# Designing an antibody against FliS

The target is the flagellar protein FliS from an unclassified Hydrogenobaculum.

Target sequence: MYQNLKDSYVENMLFSANPLQLIIIAYDKAIEFMELAIEAIDAGLDNIDNLIKKCEYITKATEAVAILHDSLNFEKGGQVAKDLSNFYRVILEGLLIANQKNDKELLQNMIMMLSGVKQAWEELERREYGSKSVATEKAAPAV

Starting antibody Fv, numbered sequentially along each chain: VH: QVQLQQSGTELVMPGASVKMSCKASGYTLTSYDMHWVKQRPGQGLEWIGSIKPKDGSTSHNEKFKGKATLTVDESSSTAYMQLSSLTSEDSAVYFCSRYRISSKSLDYWGQGTSVTVSS VL: DIVLTQSPAILSVSPGERVSFSCRASQNIGFYLHWYQQRTNESPRLIIKYYNRLESGIPSRFSGSGSGTDFTLSINSVESEDIADYYCQQVLELPYTFGGGTKLELK

Predicted structure:
């Protein structure tokens, strides 16, 4: 038992050191919190517990996107970093509006937008790290 | 509270078609994609495909293209799968399941619809 | 298609014993692996997502580990309610695929 827990802990540390996987995990967390906000709205906001959950989940989604935004490297990322910055600001604005208006459709649209960009990170991660155990090393992106 | 209620057992002739239903309750159907999974006795689980209820778009395992047709009726909160040109290989239990985008996981499953194709 | 190979096909244990299930992928799938439990005459139930994240409502005796191509599901003290088939699933790329399953049974 202890030996297996130690092995898992070490593997999680090594796995978490992959910078592209960390970005992908942050996207997943943002999307998950938006999904949970939708579920809170579906459960009925006339119940105060659901209203509190909705606000908390949107706040957590906002924090995850803010971390992604604050982690951008404009020096190395150039136009890609600028495009991502604009994208994250649109999402952050949308989260504010969705929280204010309890707008499930806006949340769903932002989930789709984040999922689309996440797919690009996943393809890059496969090229740089998923395939790397059998292929040549390539430089990680600055963003 | 989330429930996926599937239609009952089907006993069908070879070459026929069958249409099964999956009624969603406890959540808004259009908020999540619906996935379908086949389970033959002793052969485990096989992913058939998915449908986005919001716009009706589908994705299929190549093995099931032309075999399975996926649709939704938003007004009744019901997803459907139609299997065509049935053979004995199609005898299985078929599950619908709710797909969560954040983890790409199937977090709620229907009880399954058993299809038996008489030989 | 990504092939998942689960071993062994059957695990026989006594209550309270620790058990481990193996799932091997035909290519590196990163952390994109889930585990499902299916009791006799029931539908599958998600227990572990992204190889090591315990799903809400699942007992803490379940845990997951591994990465890349080799993944392990563990139960640190088997209870009678844990008797089921266990399946891994990869979600790196379409078509999503499942392992062949491992049956857990009591001695």
């Amino acid at each position: 038992m202890y030996q297996n827990l130690k092995d898992s802990y070490v593997e999680n540390m090594l796995f978490s050191a992959n910078p592209l996987q960390l970005i992908i995990i942050a996207y997943d967390k943002a999307i998950e919190f938006m999904e949970l906000a939708i579920e809170a709205i579906d459960a009925g906001l006339d119940n105060i517990d659901n209203l509190i959950k909705k606000c908390e989940y949107i706040t957590k989604a906002t924090e995850a996107v803010a971390i992604l935004h604050d982690s951008l490297n404009f020096e190395k990322g150039g136009q890609v970093a600028k495009d991502l910055s604009n994208f994250y600001r649109v999402i952050l604005e949308g989260l504010l509006i969705a929280n204010q208006k309890n707008d499930k459709e806006l949340l769903q649209n932002m989930i789709m937008m984040l999922s689309g960009v996440k797919q690009a990170w996943e393809e890059l991660e496969r090229r740089e790290y998923g395939s790397k155990s059998v292929a040549t090393e390539k430089a990680a992106p600055a963003v | 509270q989330v429930q996926l209620q599937q239609s009952g057992t089907e006993l069908v002739m070879p070459g026929a078609s069958v249409k099964m239903s999956c009624k969603a309750s406890g959540y808004t159907l259009t908020s999540y994609d619906m996935h379908w999974v086949k389970q033959r006795p002793g052969q485990g689980l096989e992913w058939i495909g998915s449908i986005k209820p919001k716009d009706g778009s589908t994705s299929h395992n190549e093995k099931f293209k032309g075999k399975a047709t996926l649709t939704v009726d938003e007004s009744s909160s019901t997803a459907y799968m139609q299997l065509s040109s049935l053979t004995s290989e199609d005898s299985a239990v078929y599950f619908c399941s709710r797909y969560r985008i954040s983890s790409k996981s199937l977090d709620y499953w229907g009880q399954g619809t058993s299809v038996t194709v008489s030989s | 298609d990504i092939v998942l190979t689960q071993s062994p096909a059957i695990l026989s244990v006594s209550p309270g014993e620790r058990v481990s299930f193996s799932c091997r992928a035909s290519q590196n799938i990163g952390f994109y692996l889930h585990w499902y439990q299916q009791r006799t005459n029931e539908s599958p139930r998600l227990i572990i997502k992204y190889y090591n994240r315990l799903e809400s409502g699942i007992p803490s005796r379940f845990s997951g580990s591994g990465s890349g191509t080799d993944f392990t599901l563990s139960i640190n003290s088997v209870e009678s309610e844990d008797i089921a088939d266990y399946y891994c699933q990869q979600v790196l790329e379409l078509p999503y695929t499942f392992g062949g399953g491992t049956k857990l049974e009591l001695k």

All structures and effects here are computed predictions, and real binding may differ.

## Round 1

Problem: Light G30, in CDR-L1, grazes target Q21. What does G30P do?

Solution: The modelled interaction is essentially unchanged, so the starting design remains the baseline. Proline only brushes target Q21 and E125, probably too lightly to matter.

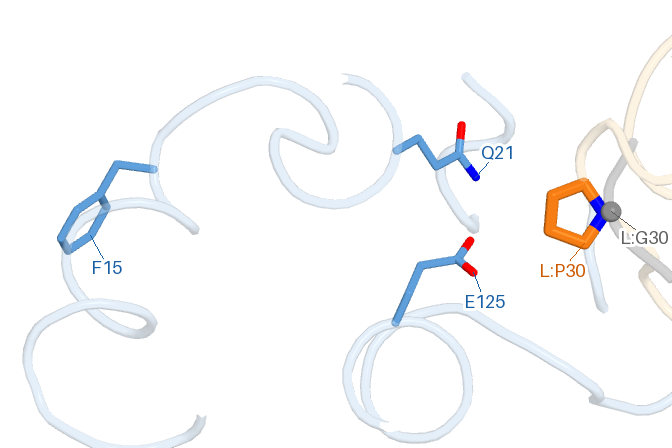
Light G30P near target Q21 and E125, with the old side chain gray, the new one orange and target residues blue. The close-ups each come from a single predicted structure, whose polar contacts are dashed; the description keeps to bonds found in a majority of the models.

## Round 2

Problem: In CDR-H3, heavy R100 forms salt bridges with target E35 and E39, while heavy S102 rests against target I31 and E32 and hydrogen-bonds to E35. How does R100Y+S102H fare?

Solution: The modelled interaction gets much weaker, and the pair is dropped. No reliable binding arrangement emerges. Lost charge pairing and crowding by the rings are both plausible causes.

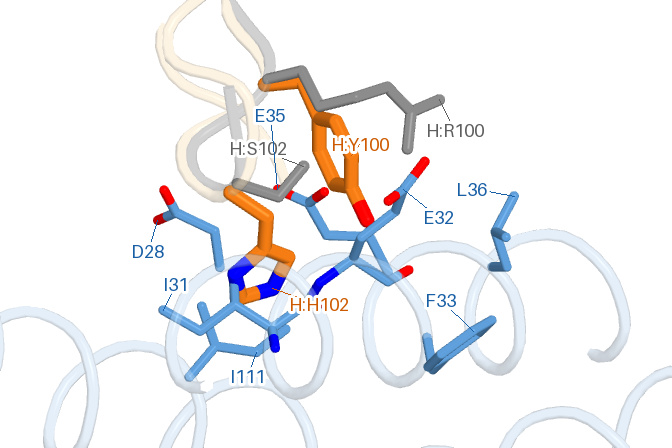
Heavy R100Y+S102H laid onto the baseline pose, near target I31, E32 and E35.

## Round 3

Problem: In CDR-L1, light F31 lies against target Q21 and I25, and light Y32 packs and hydrogen-bonds with target E122. What follows from F31L+Y32K?

Solution: The modelled interaction gets stronger, making this the new baseline. Leucine only skims target Q21, but lysine forms salt bridges with target E122 and E125, and light N28 settles against target Y129. A positive charge probably suits these glutamates, though either mutation could contribute.

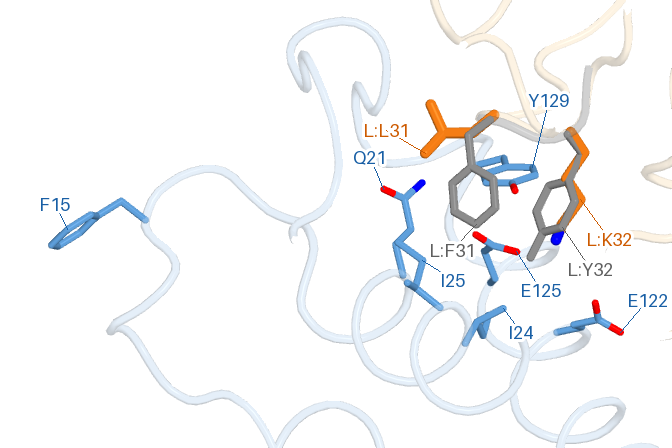
Light F31L+Y32K beside target Q21, I25, E122 and E125.

## Round 4

Problem: Light I29 lightly touches target Y129, and light K32 pairs with target E122 and E125. What is the effect of I29V+K32L?

Solution: A far weaker modelled interaction rules the pair out. Valine makes no lasting contact, and leucine rests on target E122 without balancing its charge. The antibody shifts, separating light N28 from target Y129 and light R53 from target E32. Lost salt bridges are a likely cause, although valine may also alter the loop.

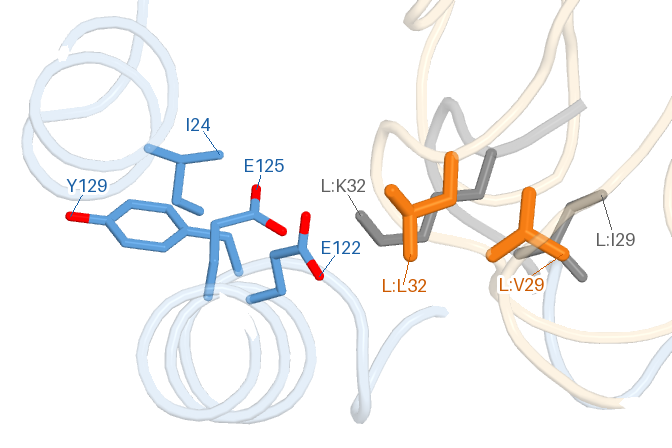
Light I29V+K32L near target E122, E125 and Y129.

## Round 5

Problem: Heavy T28, in CDR-H1, hydrogen-bonds to target D42 and K104. What happens with T28V, which swaps its hydroxyl for a methyl?

Solution: The modelled interaction holds about level, and the baseline stays. Valine packs against target D42 while heavy S31 takes over the hydrogen bonds. The antibody also moves, breaking the salt bridges from light K49 and R53 to target E32, so gains and losses may cancel.

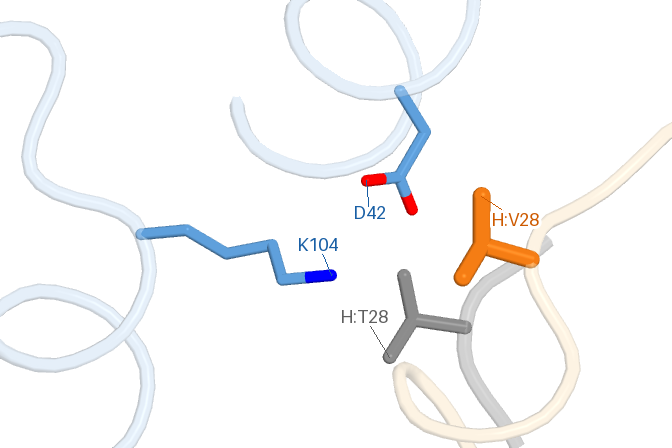
Heavy T28V beside target D42 and K104.

## Round 6

Problem: Heavy S31, in CDR-H1, makes only glancing contact with target I38 and Q108. What does S31D do?

Solution: It weakens the modelled interaction sharply and is discarded. The complex has no dependable predicted arrangement. Aspartate may be too large here, and its charge could be repelled by nearby target D42.

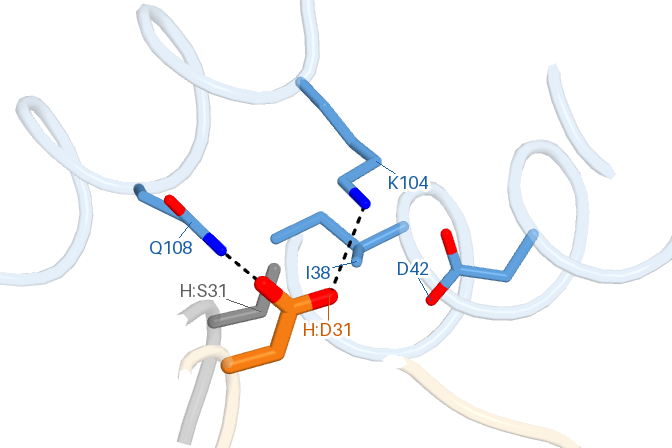
Heavy S31D near target I38, D42, K104 and Q108.

## Round 7

Problem: Heavy R98, in CDR-H3, forms a salt bridge with target E39, and light L31 skims target Q21. How does heavy R98K + light L31F compare with the baseline?

Solution: The modelled interaction is weaker, so neither mutation stays. Phenylalanine packs against target Q21, I24 and I25, but lysine hardly reaches target E39. The antibody shifts, and hydrogen bonds break between heavy T28 and target D42 and between heavy Y32 and target E39. The added packing may come at the expense of the heavy chain's fit.

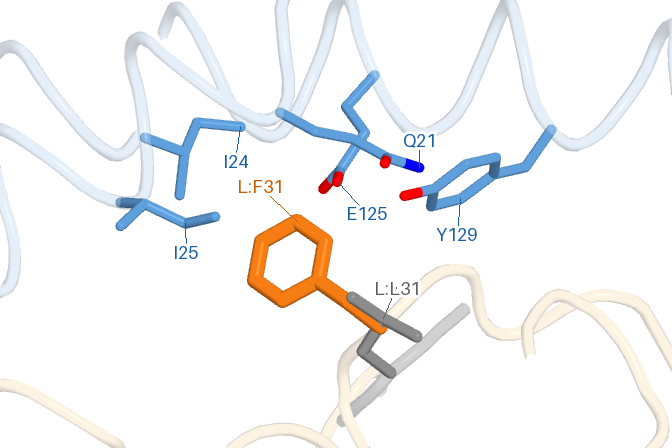
Light L31F beside target Q21, I24 and I25.

## Round 8

Problem: Heavy Y32, in CDR-H1, lies against target E35 and E39 and hydrogen-bonds to E39. Light R53, in CDR-L2, forms a salt bridge with target E32. What comes of heavy Y32F + light R53K?

Solution: This pair strengthens the modelled interaction and becomes the baseline. Phenylalanine keeps the packing without the hydrogen bond, and heavy K54 gains a hydrogen bond to target N109. Both the new lysine and light K49 lose their pairing with target E32. The lost bonds appear dispensable, but the contacts do not clearly explain the gain.

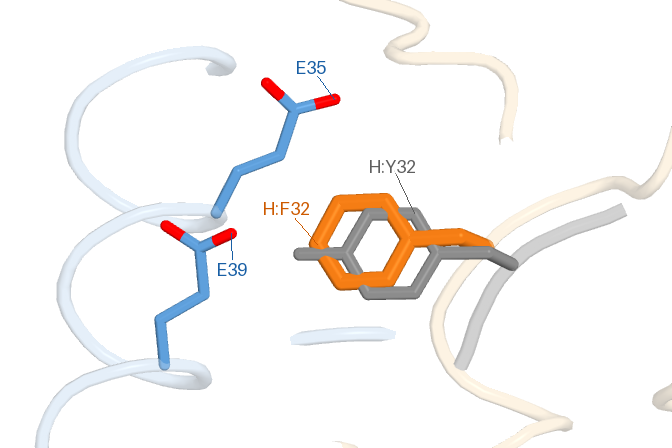
Heavy Y32F against target E35 and E39.

## Round 9

Problem: Light K32 pairs with target E122 and E125, whereas light Y51, in CDR-L2, has no consistent target contact. What does K32M+Y51A do?

Solution: The modelled interaction gets weaker, and the baseline is retained. Methionine only grazes target E122, and alanine stays clear of the target. As in round 4, losing the positive charge is the likely cost, though the second mutation prevents a firm conclusion.

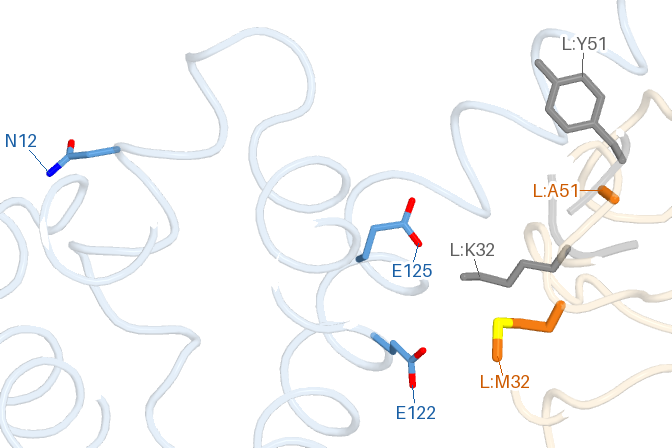
Light K32M+Y51A with target N12, E122 and E125.

## Round 10

Problem: In CDR-L2, light Y50 brushes target D28 and light N52 brushes target Y9. How does Y50S+N52Q fare?

Solution: Little changes in the modelled interaction, and the pair is not kept. Neither new residue holds a target contact, while light K49 regains its salt bridge with target E32. This loop seems to contribute little.

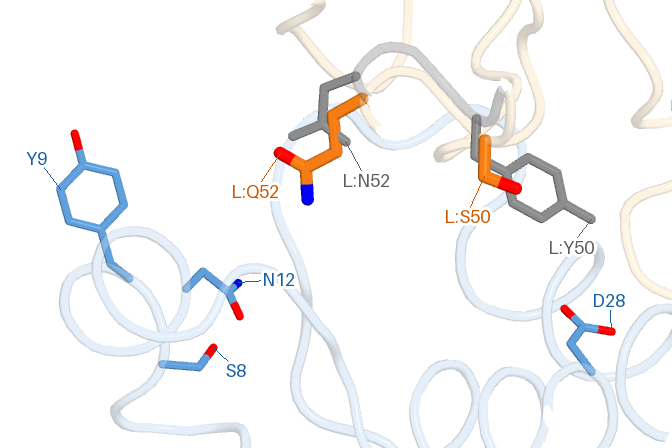
Light Y50S+N52Q near target Y9 and D28.

## Round 11

Problem: Light N28, in CDR-L1, just touches target Y129, and light K53 has no lasting target contact. What follows from N28Y+K53E?

Solution: The modelled interaction stays about the same, as does the baseline. Tyrosine hydrogen-bonds to target E125 and packs against Y129 and G130. Glutamate pairs with target K29 but sits near the like-charged E32. As the antibody shifts, heavy I101 leaves target I31 and heavy K54 leaves target N109, perhaps offsetting the new contacts.

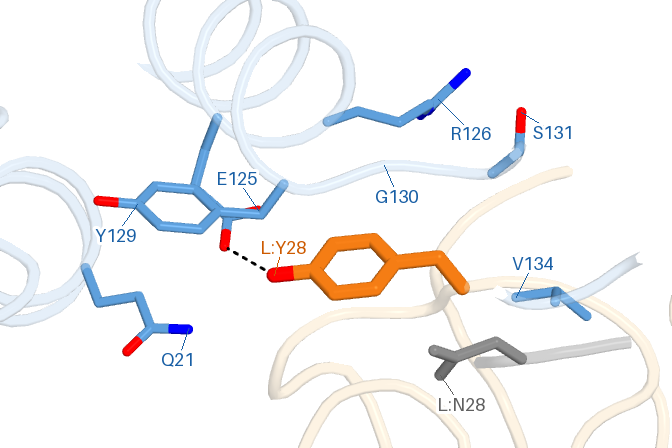
Light N28Y beside target E125, Y129 and G130.

## Round 12

Problem: Light N52 grazes target Y9, and light K53 remains without a partner. What is the effect of N52T+K53N?

Solution: There is no real change in the modelled interaction, so the pair is set aside. Threonine still grazes target Y9, asparagine finds no partner, and light K49 again pairs with target E32. These peripheral positions appear tolerant of varied polar side chains.

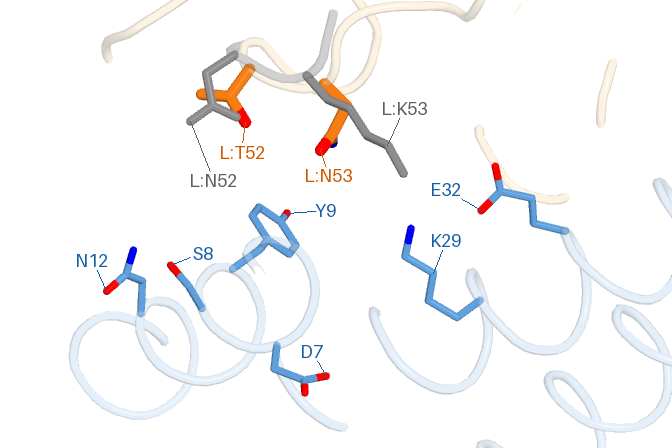
Light N52T+K53N near target Y9, K29 and E32.

## Round 13

Problem: Heavy S102 rests against target I31 and E32, hydrogen-bonding to E35 through backbone and side chain. What does S102D do?

Solution: The modelled interaction becomes much weaker, and serine stays. The antibody shifts, and aspartate loses the hydrogen bonds to target E35 while sitting close to the negative charges of E32 and E35. Repulsion probably outweighs its new backbone hydrogen bond to target K118. Together with round 2, this suggests a site suited to a small, neutral hydrogen-bond donor.

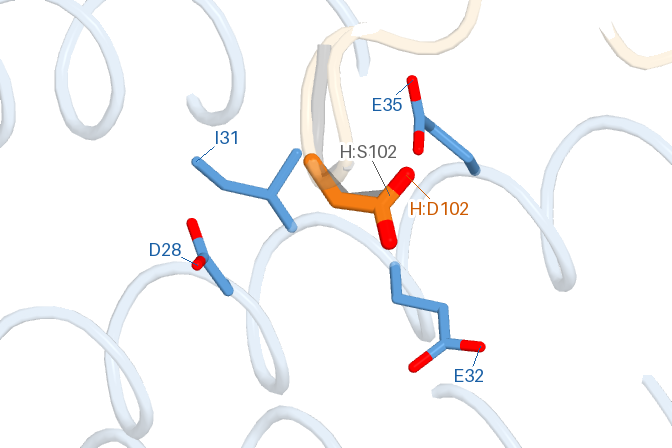
Heavy S102D among target D28, I31, E32 and E35.

## Round 14

Problem: Heavy T28 still hydrogen-bonds to target D42 and K104. What does T28V do now that the baseline includes heavy Y32F + light R53K?

Solution: This time the modelled interaction gets stronger, and the mutation joins the baseline. Valine again packs on target D42, with heavy S31 bonding to D42 and K104. Unlike in round 5, the antibody stays in place and has no light-chain salt bridges to target E32 to lose, which may explain the difference.

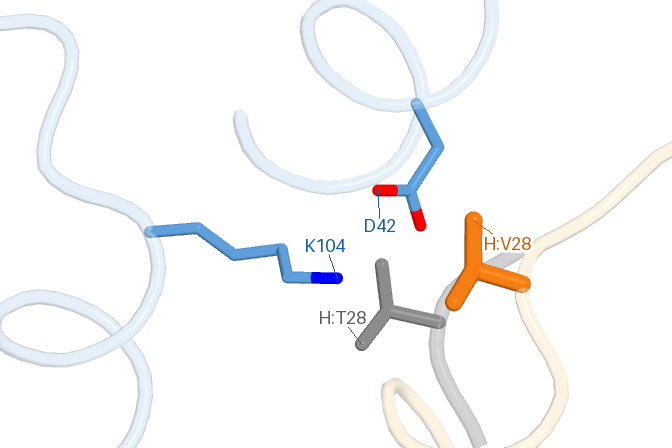
Heavy T28V next to target D42 and K104.

## Round 15

Problem: Heavy S31 now hydrogen-bonds to target D42 and K104. How does S31T, which adds a methyl group, fare?

Solution: The result is a much weaker modelled interaction, and the mutation is rejected. Threonine packs against target I38 but loses the hydrogen bonds. Its branch may keep the hydroxyl from reaching its partners. Like round 6, this points to little room for anything larger than serine.

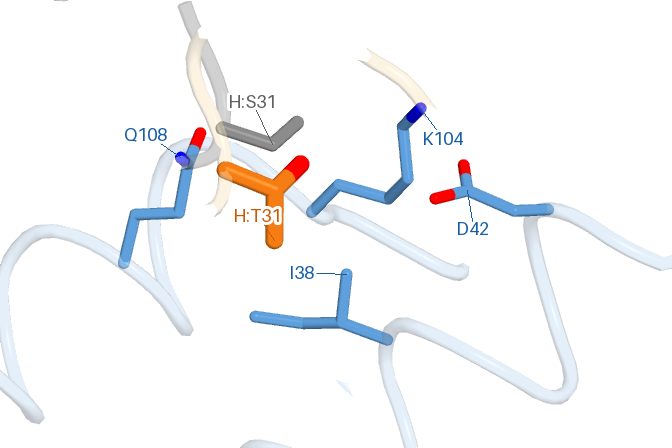
Heavy S31T near target I38, D42 and K104.

## Round 16

Problem: Heavy R98 forms a salt bridge with target E39. What does R98K do on its own?

Solution: The modelled interaction is about as strong as before, and the baseline keeps arginine. Lysine preserves the salt bridge, so either positive residue seems adequate here. That casts suspicion on light L31F in round 7, although the baseline was different then.

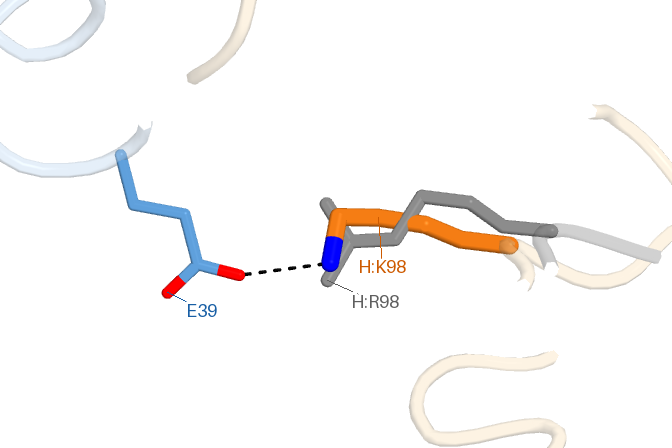
Heavy R98K beside target E39.

## Round 17

Problem: Heavy R100 packs against target E35 and pairs with E35 and E39, while light Y50 brushes target D28 and K118. What comes of heavy R100A + light Y50F?

Solution: The modelled interaction weakens greatly, and both mutations are dropped. Alanine scarcely touches target E35 and forms no salt bridges, while phenylalanine still brushes target D28. Since light Y50 could be replaced in round 10, losing arginine is the likelier cause, consistent with round 2.

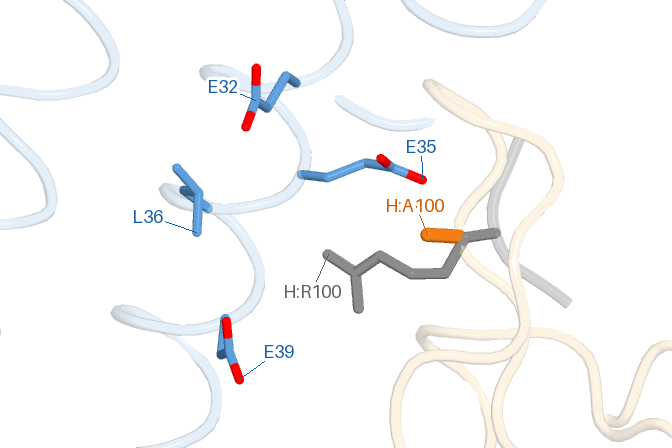
Heavy R100A near target E32, E35 and E39.

## What FliS wants from a binder

The best design is the baseline from round 14, carrying heavy T28V+Y32F and light F31L+Y32K+R53K. Its modelled interaction is much stronger than that of the starting antibody, and its interface is predicted with confidence.

Final sequence: VH: QVQLQQSGTELVMPGASVKMSCKASGYVLTSFDMHWVKQRPGQGLEWIGSIKPKDGSTSHNEKFKGKATLTVDESSSTAYMQLSSLTSEDSAVYFCSRYRISSKSLDYWGQGTSVTVSS VL: DIVLTQSPAILSVSPGERVSFSCRASQNIGLKLHWYQQRTNESPRLIIKYYNKLESGIPSRFSGSGSGTDFTLSINSVESEDIADYYCQQVLELPYTFGGGTKLELK

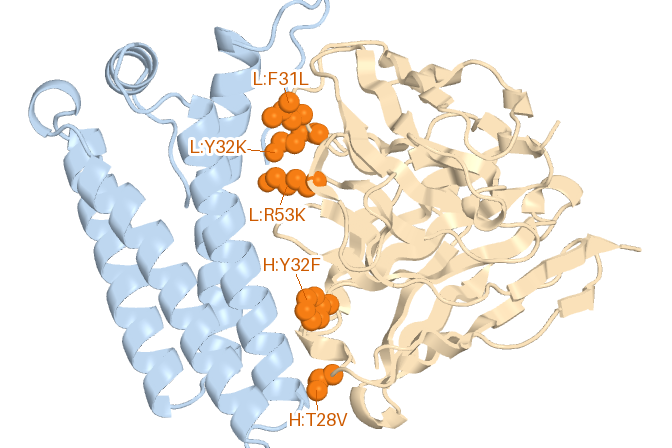
The final complex, with the target pale blue, the antibody pale orange and side chains that differ from the start as orange spheres.

The predictions favor positive side chains facing the glutamates on the target's helices: heavy R100 at target E35 and E39, arginine or lysine at heavy 98 for target E39, and light K32 at target E122. The support for heavy R100 and light K32 comes from paired mutations. Heavy K104 also pairs with target E122, and heavy I101 packs against target I31 and I111, though neither is varied.

Small hydroxyl side chains are favored at heavy S102, facing target E35, and heavy S31, facing target D42 and K104. Beside them, nonpolar heavy V28 rests on target D42 and heavy F32 on target E35 and E39. Light positions 50, 52 and 53 appear forgiving.

The predictions argue against enlarging heavy S31 or S102, placing aspartate at either site, or removing the charge from heavy R100 or light K32. They also give little reward for extra contacts at the edge when the heavy chain loses contacts in exchange.